# Reading an antibody interface on a cupin domain

The target is an (S)-ureidoglycine aminohydrolase cupin domain-containing protein from Gammaproteobacteria: MSLDVTALVRFEGAATPAEHSTVAAERRVRGSGAQAVWNHYADASGQFFAGVWQGEVGAWRVHYTEHEFCHLLEGRVALHDEAGGSATFAAGDSFVIPAGFSGTWEVLEPARKLYAIFEPKAG

The starting binder is an antibody Fv: VH: QVQLVQSGAEVKKPGASVKVSCKASGYTFTGPYTNWMRQAPGQGLEWMGWIRTDDSETTYADKFQGRVTFTLDTSISTAYMELSRLRSDDTAVYYCARRVLDERGPNFYWGQGTLVTVSS VL: DVVMTQSPLSLPVTLGQPASISCRSSQSVSDNGSDQPVHWYLQKPGQSPQLLIYLTDVRYSGVPDRFSGSGSGTDFTLKISRVEAEDVGVYYCMQVHKKRKTFGQGTKLEIK

This is the structural model for those sequences.
Amino acid sequence: MSLDVTALVRFEGAATPAEHSTVAAERRVRGSGAQAVWNHYADASGQFFAGVWQGEVGAWRVHYTEHEFCHLLEGRVALHDEAGGSATFAAGDSFVIPAGFSGTWEVLEPARKLYAIFEPKAG
Amino acid sequence: QVQLVQSGAEVKKPGASVKVSCKASGYTFTGPYTNWMRQAPGQGLEWMGWIRTDDSETTYADKFQGRVTFTLDTSISTAYMELSRLRSDDTAVYYCARRVLDERGPNFYWGQGTLVTVSS
Amino acid sequence: DVVMTQSPLSLPVTLGQPASISCRSSQSVSDNGSDQPVHWYLQKPGQSPQLLIYLTDVRYSGVPDRFSGSGSGTDFTLKISRVEAEDVGVYYCMQVHKKRKTFGQGTKLEIK
């Protein structure tokens, strides 16, 4: 039996609670590392996630085991790779962070983004 | 206390080779790359390439391809740059640099420089 | 090959007056469509280069607010609102493209 429209997940107006966190101190470069996530959808396999992320000014080290689509709603961010390359993004920009990326996530202006994440299973 | 300490000044004849060392101590790296730059007297900075400490992968700037070799001795936290078939226009100060991150942001820490003089 | 072209190469400035340095990149966009930011370094006499501005317009912590950066595409500018004696040295712009670093030729700032 196919799902009906009640299975569709709206972000706006959803009752999803914010999950507040602080980036681990050993990964923080600058700022408090304060962030919040509204993870509006997680599939049954635990491999696909979609929601909203919000972060304060700062910078921290990241390593991605997942592929992440991002659409920036507010603010300005940068990703720095380990070789010193950098890319910046502002509100309205869309990009993908592929699995295997390591570097630094820097929030230059307080930011919000839509995300969709695919976490590949091992093996 | 972050330091990249390079080997001392060298005088070489044209056609010879030089090997400059760069020893790292006292800092937390945020990337595995050791970069090499040079600066001829009165001239600007010139990037020569990098070596990656985790797998020894290298990239050389096109100008130096075939004349420069980067190597590592990870047991003593030391990178090396060897430049062969030296010419008088290779006279320069040679720098190593590595990326660090601290409370102030992303940056490169530079060695003190090694003067290599090539004279005929 | 990315080439970074600075202008002027020599910049004599009266103490307390503004200074402006241009940097032009031969390539504006990476393979993924992102802007390539510019980073600015100052090499004071007898010293290694020191970071002033990164990501085109972000001051490195501890850099005085009289330094500012701007630009987009291929054209970038470093400005000093009021030059002080400690600002003497050679200024370099730099970009990273595909893990390769390219420096401008340098602009020597001196007090006249």

Numbering is sequential along each chain. Binder residues carry VH or VL, and unprefixed residues belong to the target. All structures and binding outcomes here come from computation, not from measurement.

The site combines strands and loops. VL CDR2 lies against strand residues A78, H80, T88 and L108, with charged R76 and E106 nearby. VH CDR1 and VL CDR3 meet the stretch from E82 to G85, while VH CDR3 reaches V29 and H80. Each variant is made from, and compared with, the best design so far, called the working design.

## 1. VH D102E and VH E103I

With VH D102E and VH E103I, the binder is predicted to bind less avidly. Both CDR3 positions only graze V29, before and after. Nearby, VH L101 loses its packing on V29, and VH R104 settles against E106 and R30. The lost packing and two adjacent positive charges may explain the decline.

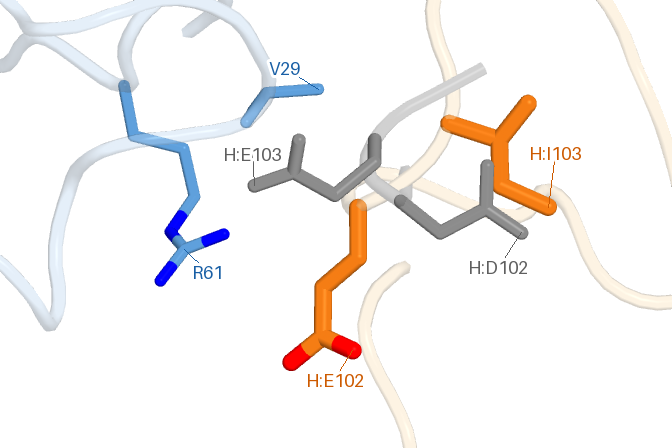
VH D102E and VH E103I near V29 and R61, with the old binder overlaid on the new pose, old side chains gray, new ones orange and target residues blue. These views use one predicted model apiece and draw its polar contacts as dashes; the description keeps to bonds found in a majority of the models.

## 2. VH R99S and VH G105D

Due to VH R99S and VH G105D, the modelled interaction is severely undermined. VH R99 originally skims the region around D81 and E82, and VH G105 brushes V29 and R30. The variant has no reliable pose. Replacing glycine may restrict CDR3, but neither mutation is tested alone.

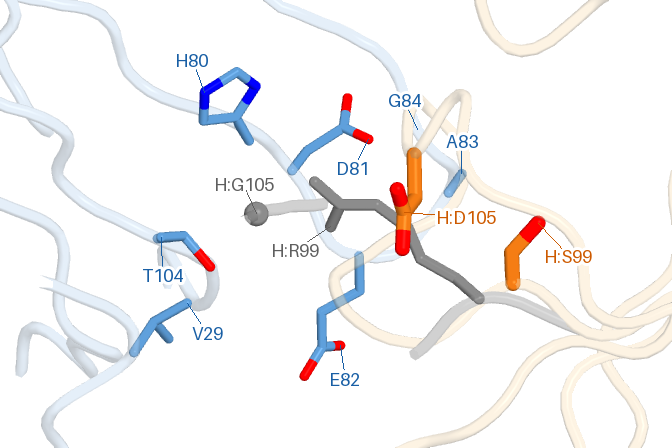
VH R99S and VH G105D, overlaid on the earlier pose near V29, H80 to G84, and T104.

## 3. VL Y54F and VL V96D

Provided VL Y54F and VL V96D are present, the binder's hold is expected to loosen greatly. Phenylalanine lacks the hydroxyl with which VL Y54 can hydrogen-bond to E106. Aspartate puts charge where VL V96 rests on G84 and G85, which have no side chains to offset it. Either could hurt, though the new pose is uncertain.

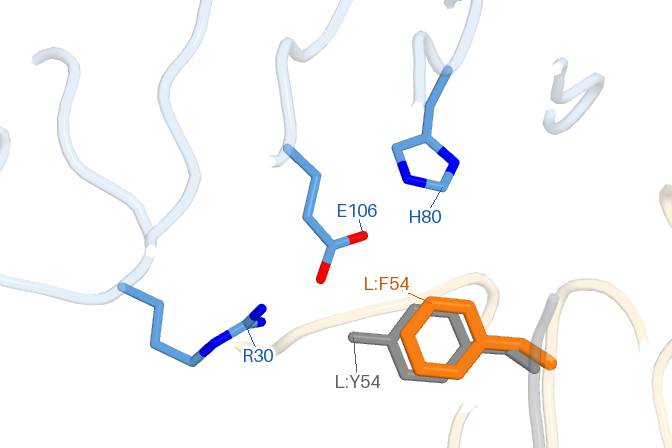
VL Y54F, overlaid on the earlier pose near R30, H80 and E106.

## 4. VH G31K and VL L55K

Judged against the working design, the variant with VH G31K and VL L55K has a far looser predicted hold. VH G31 hardly reaches E82, whereas VL L55 nestles among A78, H80, T88 and L108. Burying lysine there would plausibly be costly, but no dependable pose emerges, and the two effects cannot be separated.

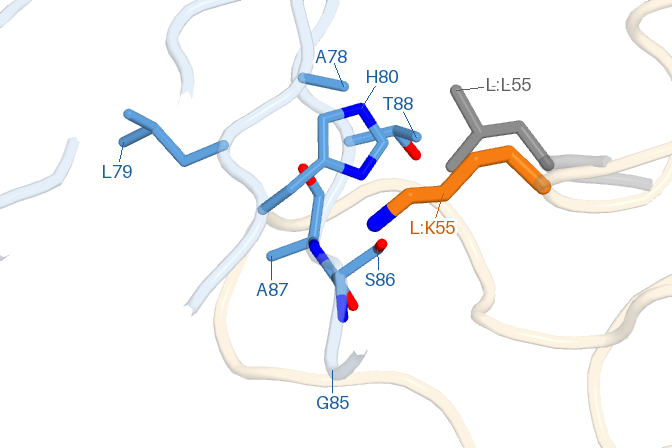
VL L55K, overlaid on the earlier pose near A78, H80 and T88.

## 5. VH E103Y

With VH E103Y, the binder is expected to bind less avidly. The original glutamate lightly touches V29 and R30, and the tyrosine variant cannot be placed reliably. Both variants that remove this acid fare worse, so its charge may be useful near R30.

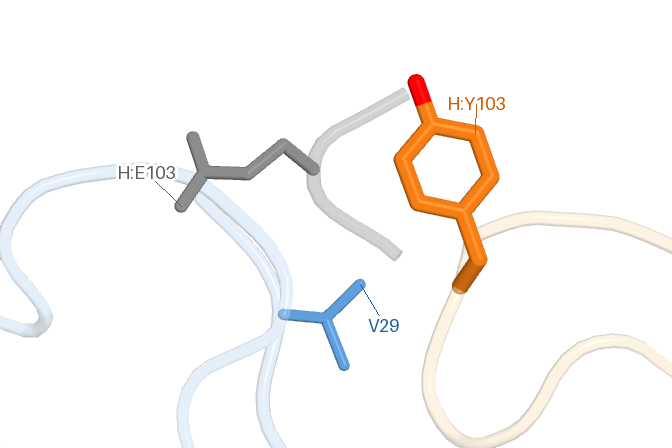
VH E103Y, overlaid on the earlier pose near V29.

## 6. VL Y54F and VL V58Q

Due to VL Y54F and VL V58Q, the predicted interaction is undermined. The hydroxyl available to E106 disappears again, and polar glutamine replaces the valine lying against L108. Both are plausible losses, although the new contacts are uncertain.

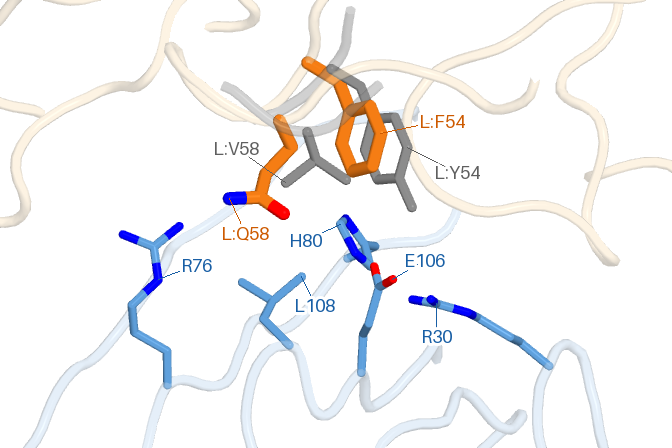
VL Y54F and VL V58Q with H80, E106 and L108.

## 7. VH G105V and VL L55Q

When VH G105V and VL L55Q are present, the computed hold loosens sharply. Valine adds bulk where glycine skirts V29 and R30, while glutamine brings an amide to the leucine's seat between A78 and L108. Without a trustworthy pose, crowding and lost nonpolar packing both remain possible. The starting binder is still the working design.

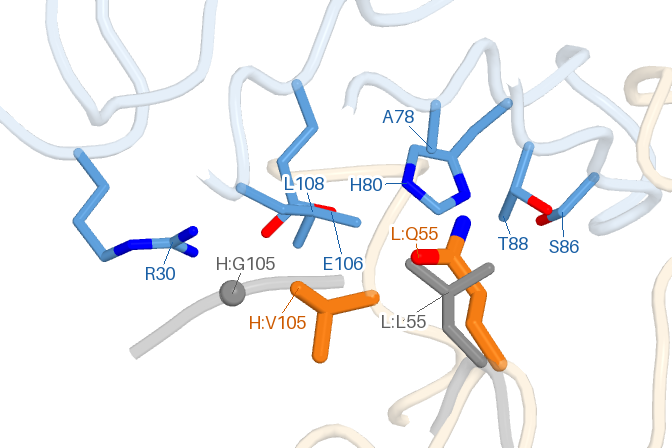
VH G105V and VL L55Q, overlaid on the earlier pose near R30, A78, H80 and L108.

## 8. VH L101H

Compared with the working design, the VH L101H variant has a firmer predicted hold. Leucine at this CDR3 position packs against V29; histidine keeps that contact and adds T104. A flat, partly polar ring may suit this mixed surface better. The mutation is carried forward.

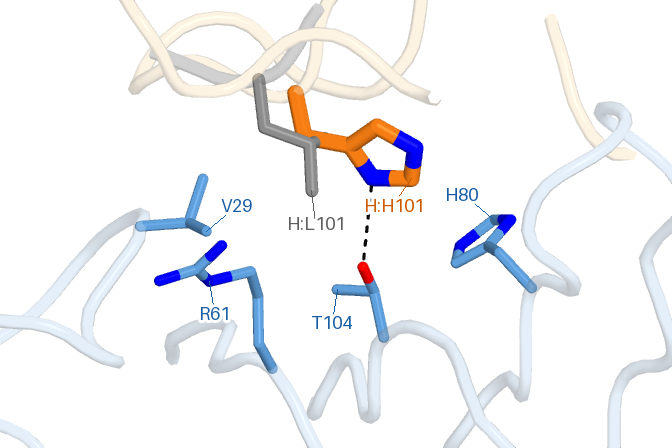
VH L101H with V29, R61, H80 and T104.

## 9. VH R99A

With VH R99A, the binder is predicted to bind much as before. Arginine now lies against G84, while alanine only grazes E82. The long, charged side chain apparently offers little net benefit here. The mutation is not kept.

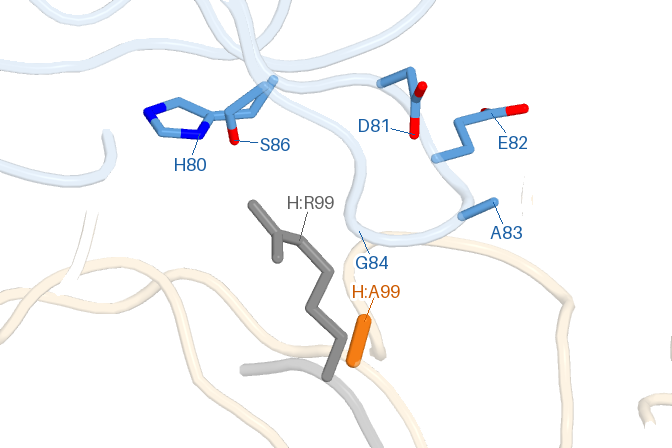
VH R99A with H80 to G84 and S86.

## 10. VH D102T and VL V58S

Due to VH D102T and VL V58S, the modelled interaction is greatly weakened. VH D102 has only a glancing contact with V29, but VL V58 meets L108 directly. Small, polar serine would probably cover that leucine poorly, though the pose is unresolved and the VH mutation may also matter.

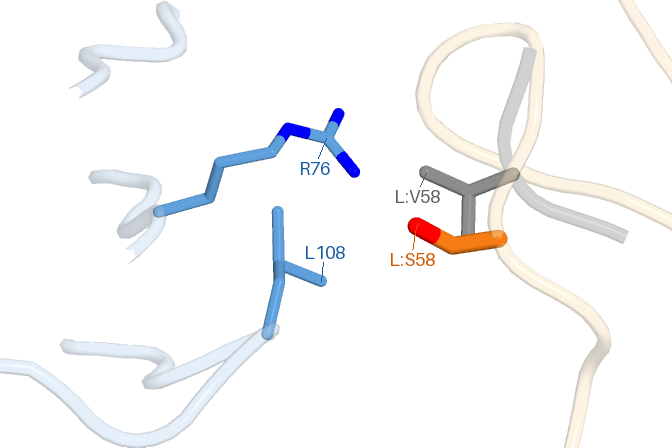
VL V58S with R76 and L108.

## 11. VH R99N

Provided VH R99N is present in this background, the hold is predicted to loosen drastically. The arginine rests on G84, and the variant has no credible placement. Since alanine is tolerated, losing arginine's length or charge is not a sufficient reason, and the contacts offer no other.

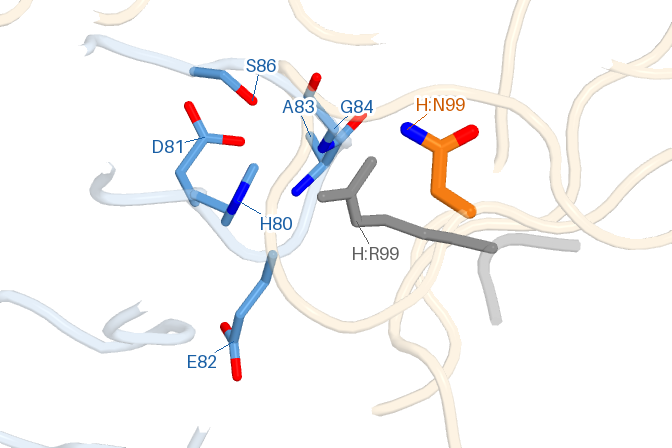
VH R99N, overlaid on the earlier pose near H80 to G84 and S86.

## 12. VH P106T

Judged against the working design, the VH P106T variant's computed hold is about the same. Threonine retains proline's packing on H80 and hydrogen-bonds to H80 and E106. Bonds also form from VH R99 to the D81 backbone and from the VH D102 backbone to R30. The cost of shedding water or losing proline's rigidity may cancel these gains. The proline stays.

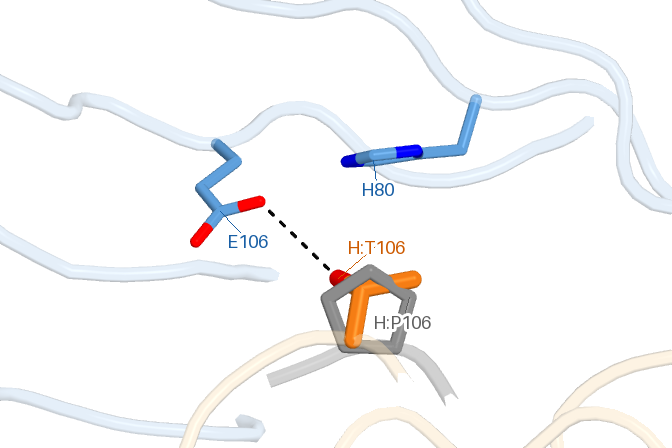
VH P106T with H80 and E106.

## 13. VL S34I and VL P37E

With VL S34I and VL P37E, the binder is predicted to bind more avidly. In CDR1, serine has no lasting target contact, whereas isoleucine reaches the nonpolar A87 and F89. Glutamate trades proline's packing on S86 for a hydrogen bond to T88, and VL L55 now meets S86. Either mutation could supply the gain, and both are carried forward.

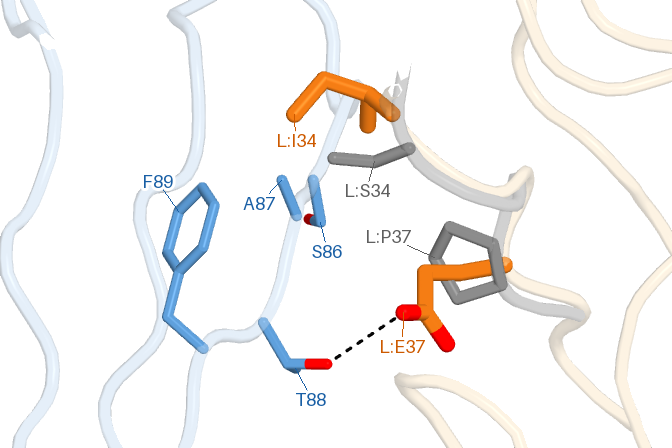
VL S34I and VL P37E with S86, A87, T88 and F89.

## 14. VL Y54M

Due to VL Y54M, the predicted interaction is badly undermined. This framework tyrosine lies against H80 and E106 and hydrogen-bonds to the latter. Methionine makes no persistent contact, and VL L55 loses S86. A flexible thioether seems a poor substitute for a rigid ring bearing a hydroxyl, and the tyrosine stays.

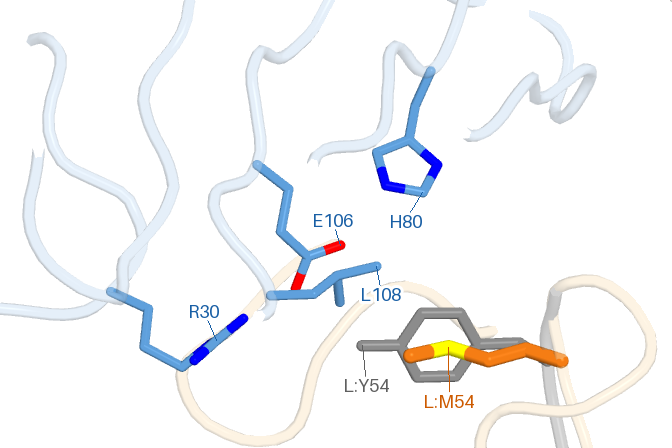
VL Y54M with R30, H80, E106 and L108.

## 15. VH R99N and VL K101L

Provided VH R99N and VL K101L are both present, the hold is expected to tighten. Arginine by now bonds to the D81 backbone and lies against A83 and G84; asparagine bonds to the E82 backbone instead. In VL CDR3, leucine gives up lysine's bond to the A83 backbone and finds no steady partner. Elsewhere, VH T30 and the VH H101 backbone gain hydrogen bonds to R61, VH F108 gains packing on G84, and VL L55 loses S86.

VH R99N alone fares very poorly in variant 11, so its effect appears to depend on context: VL K101L, the VL CDR1 mutations, or both. The pair is kept.

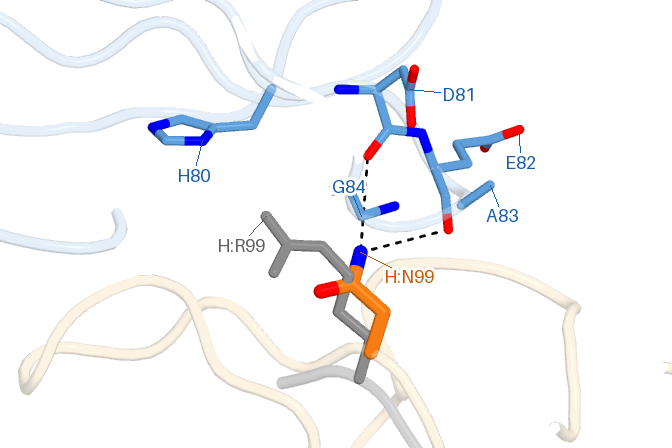
VH R99N with H80, D81, E82, A83 and G84.

## 16. VH P32N and VL L55F

Against the working design, the variant with VH P32N and VL L55F has a far looser modelled hold. VH P32 rests on E82, and VL L55 on H80 and T88. Asparagine may relax VH CDR1, or phenylalanine may crowd the strands, but no reliable pose distinguishes these explanations. Neither mutation is kept.

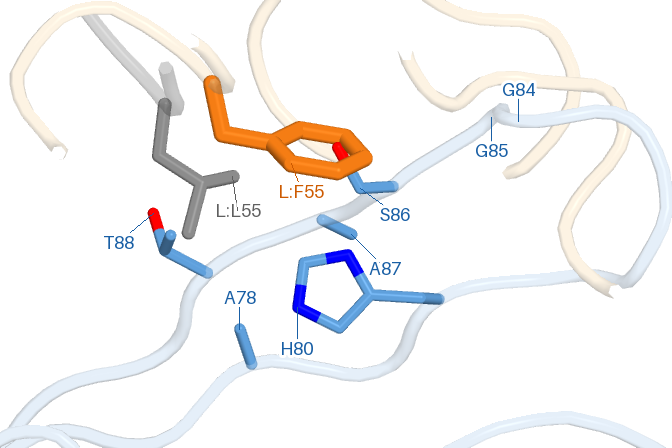
VL L55F, overlaid on the earlier pose near A78, H80 and T88.

## What this target wants from a binder

The best design overall is variant 15, predicted to bind far better than the start. It carries VH R99N, VH L101H, VL S34I, VL P37E and VL K101L.

Its sequence is: VH: QVQLVQSGAEVKKPGASVKVSCKASGYTFTGPYTNWMRQAPGQGLEWMGWIRTDDSETTYADKFQGRVTFTLDTSISTAYMELSRLRSDDTAVYYCARNVHDERGPNFYWGQGTLVTVSS VL: DVVMTQSPLSLPVTLGQPASISCRSSQSVSDNGIDQEVHWYLQKPGQSPQLLIYLTDVRYSGVPDRFSGSGSGTDFTLKISRVEAEDVGVYYCMQVHKKRLTFGQGTKLEIK

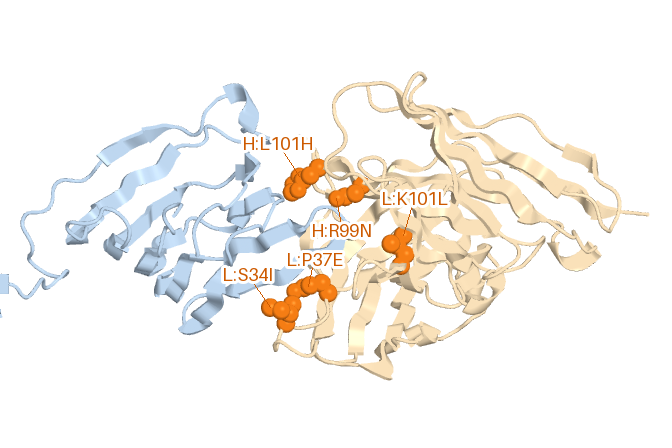
The final complex, with the target pale blue, the binder pale orange and side chains that differ from the start as orange spheres.

On the strands, the predictions favor a hydroxyl-bearing ring at VL Y54 facing E106, and aliphatic side chains at VL L55 against H80 and T88 and at VL V58 against L108. VL D57 supplies a salt bridge to R76, although its importance is untested. Nonpolar VL I34 on A87 and F89 is favored together with VL E37, a hydrogen-bond acceptor for T88.

In VH CDR3, they favor the polar ring of VH H101, which finally touches V29, H80, T104 and E106, while its backbone joins VH T30 in bonding to R61. VH P106, against H80, tolerates threonine. The E82 to G85 stretch is covered by VH P32, VH Y33, VH F108, VL V96 and VL K99. VH N99 bonds to its backbone, but is favored only alongside the VL mutations.

The predictions argue against replacing VL Y54 or the acid at VH E103. On the weaker evidence of paired mutations, they also disfavor charged, polar or aromatic replacements for VL L55, polar ones for VL V58, and anything larger at VH G105. Extra hydrogen bonds alone do not ensure better predicted binding.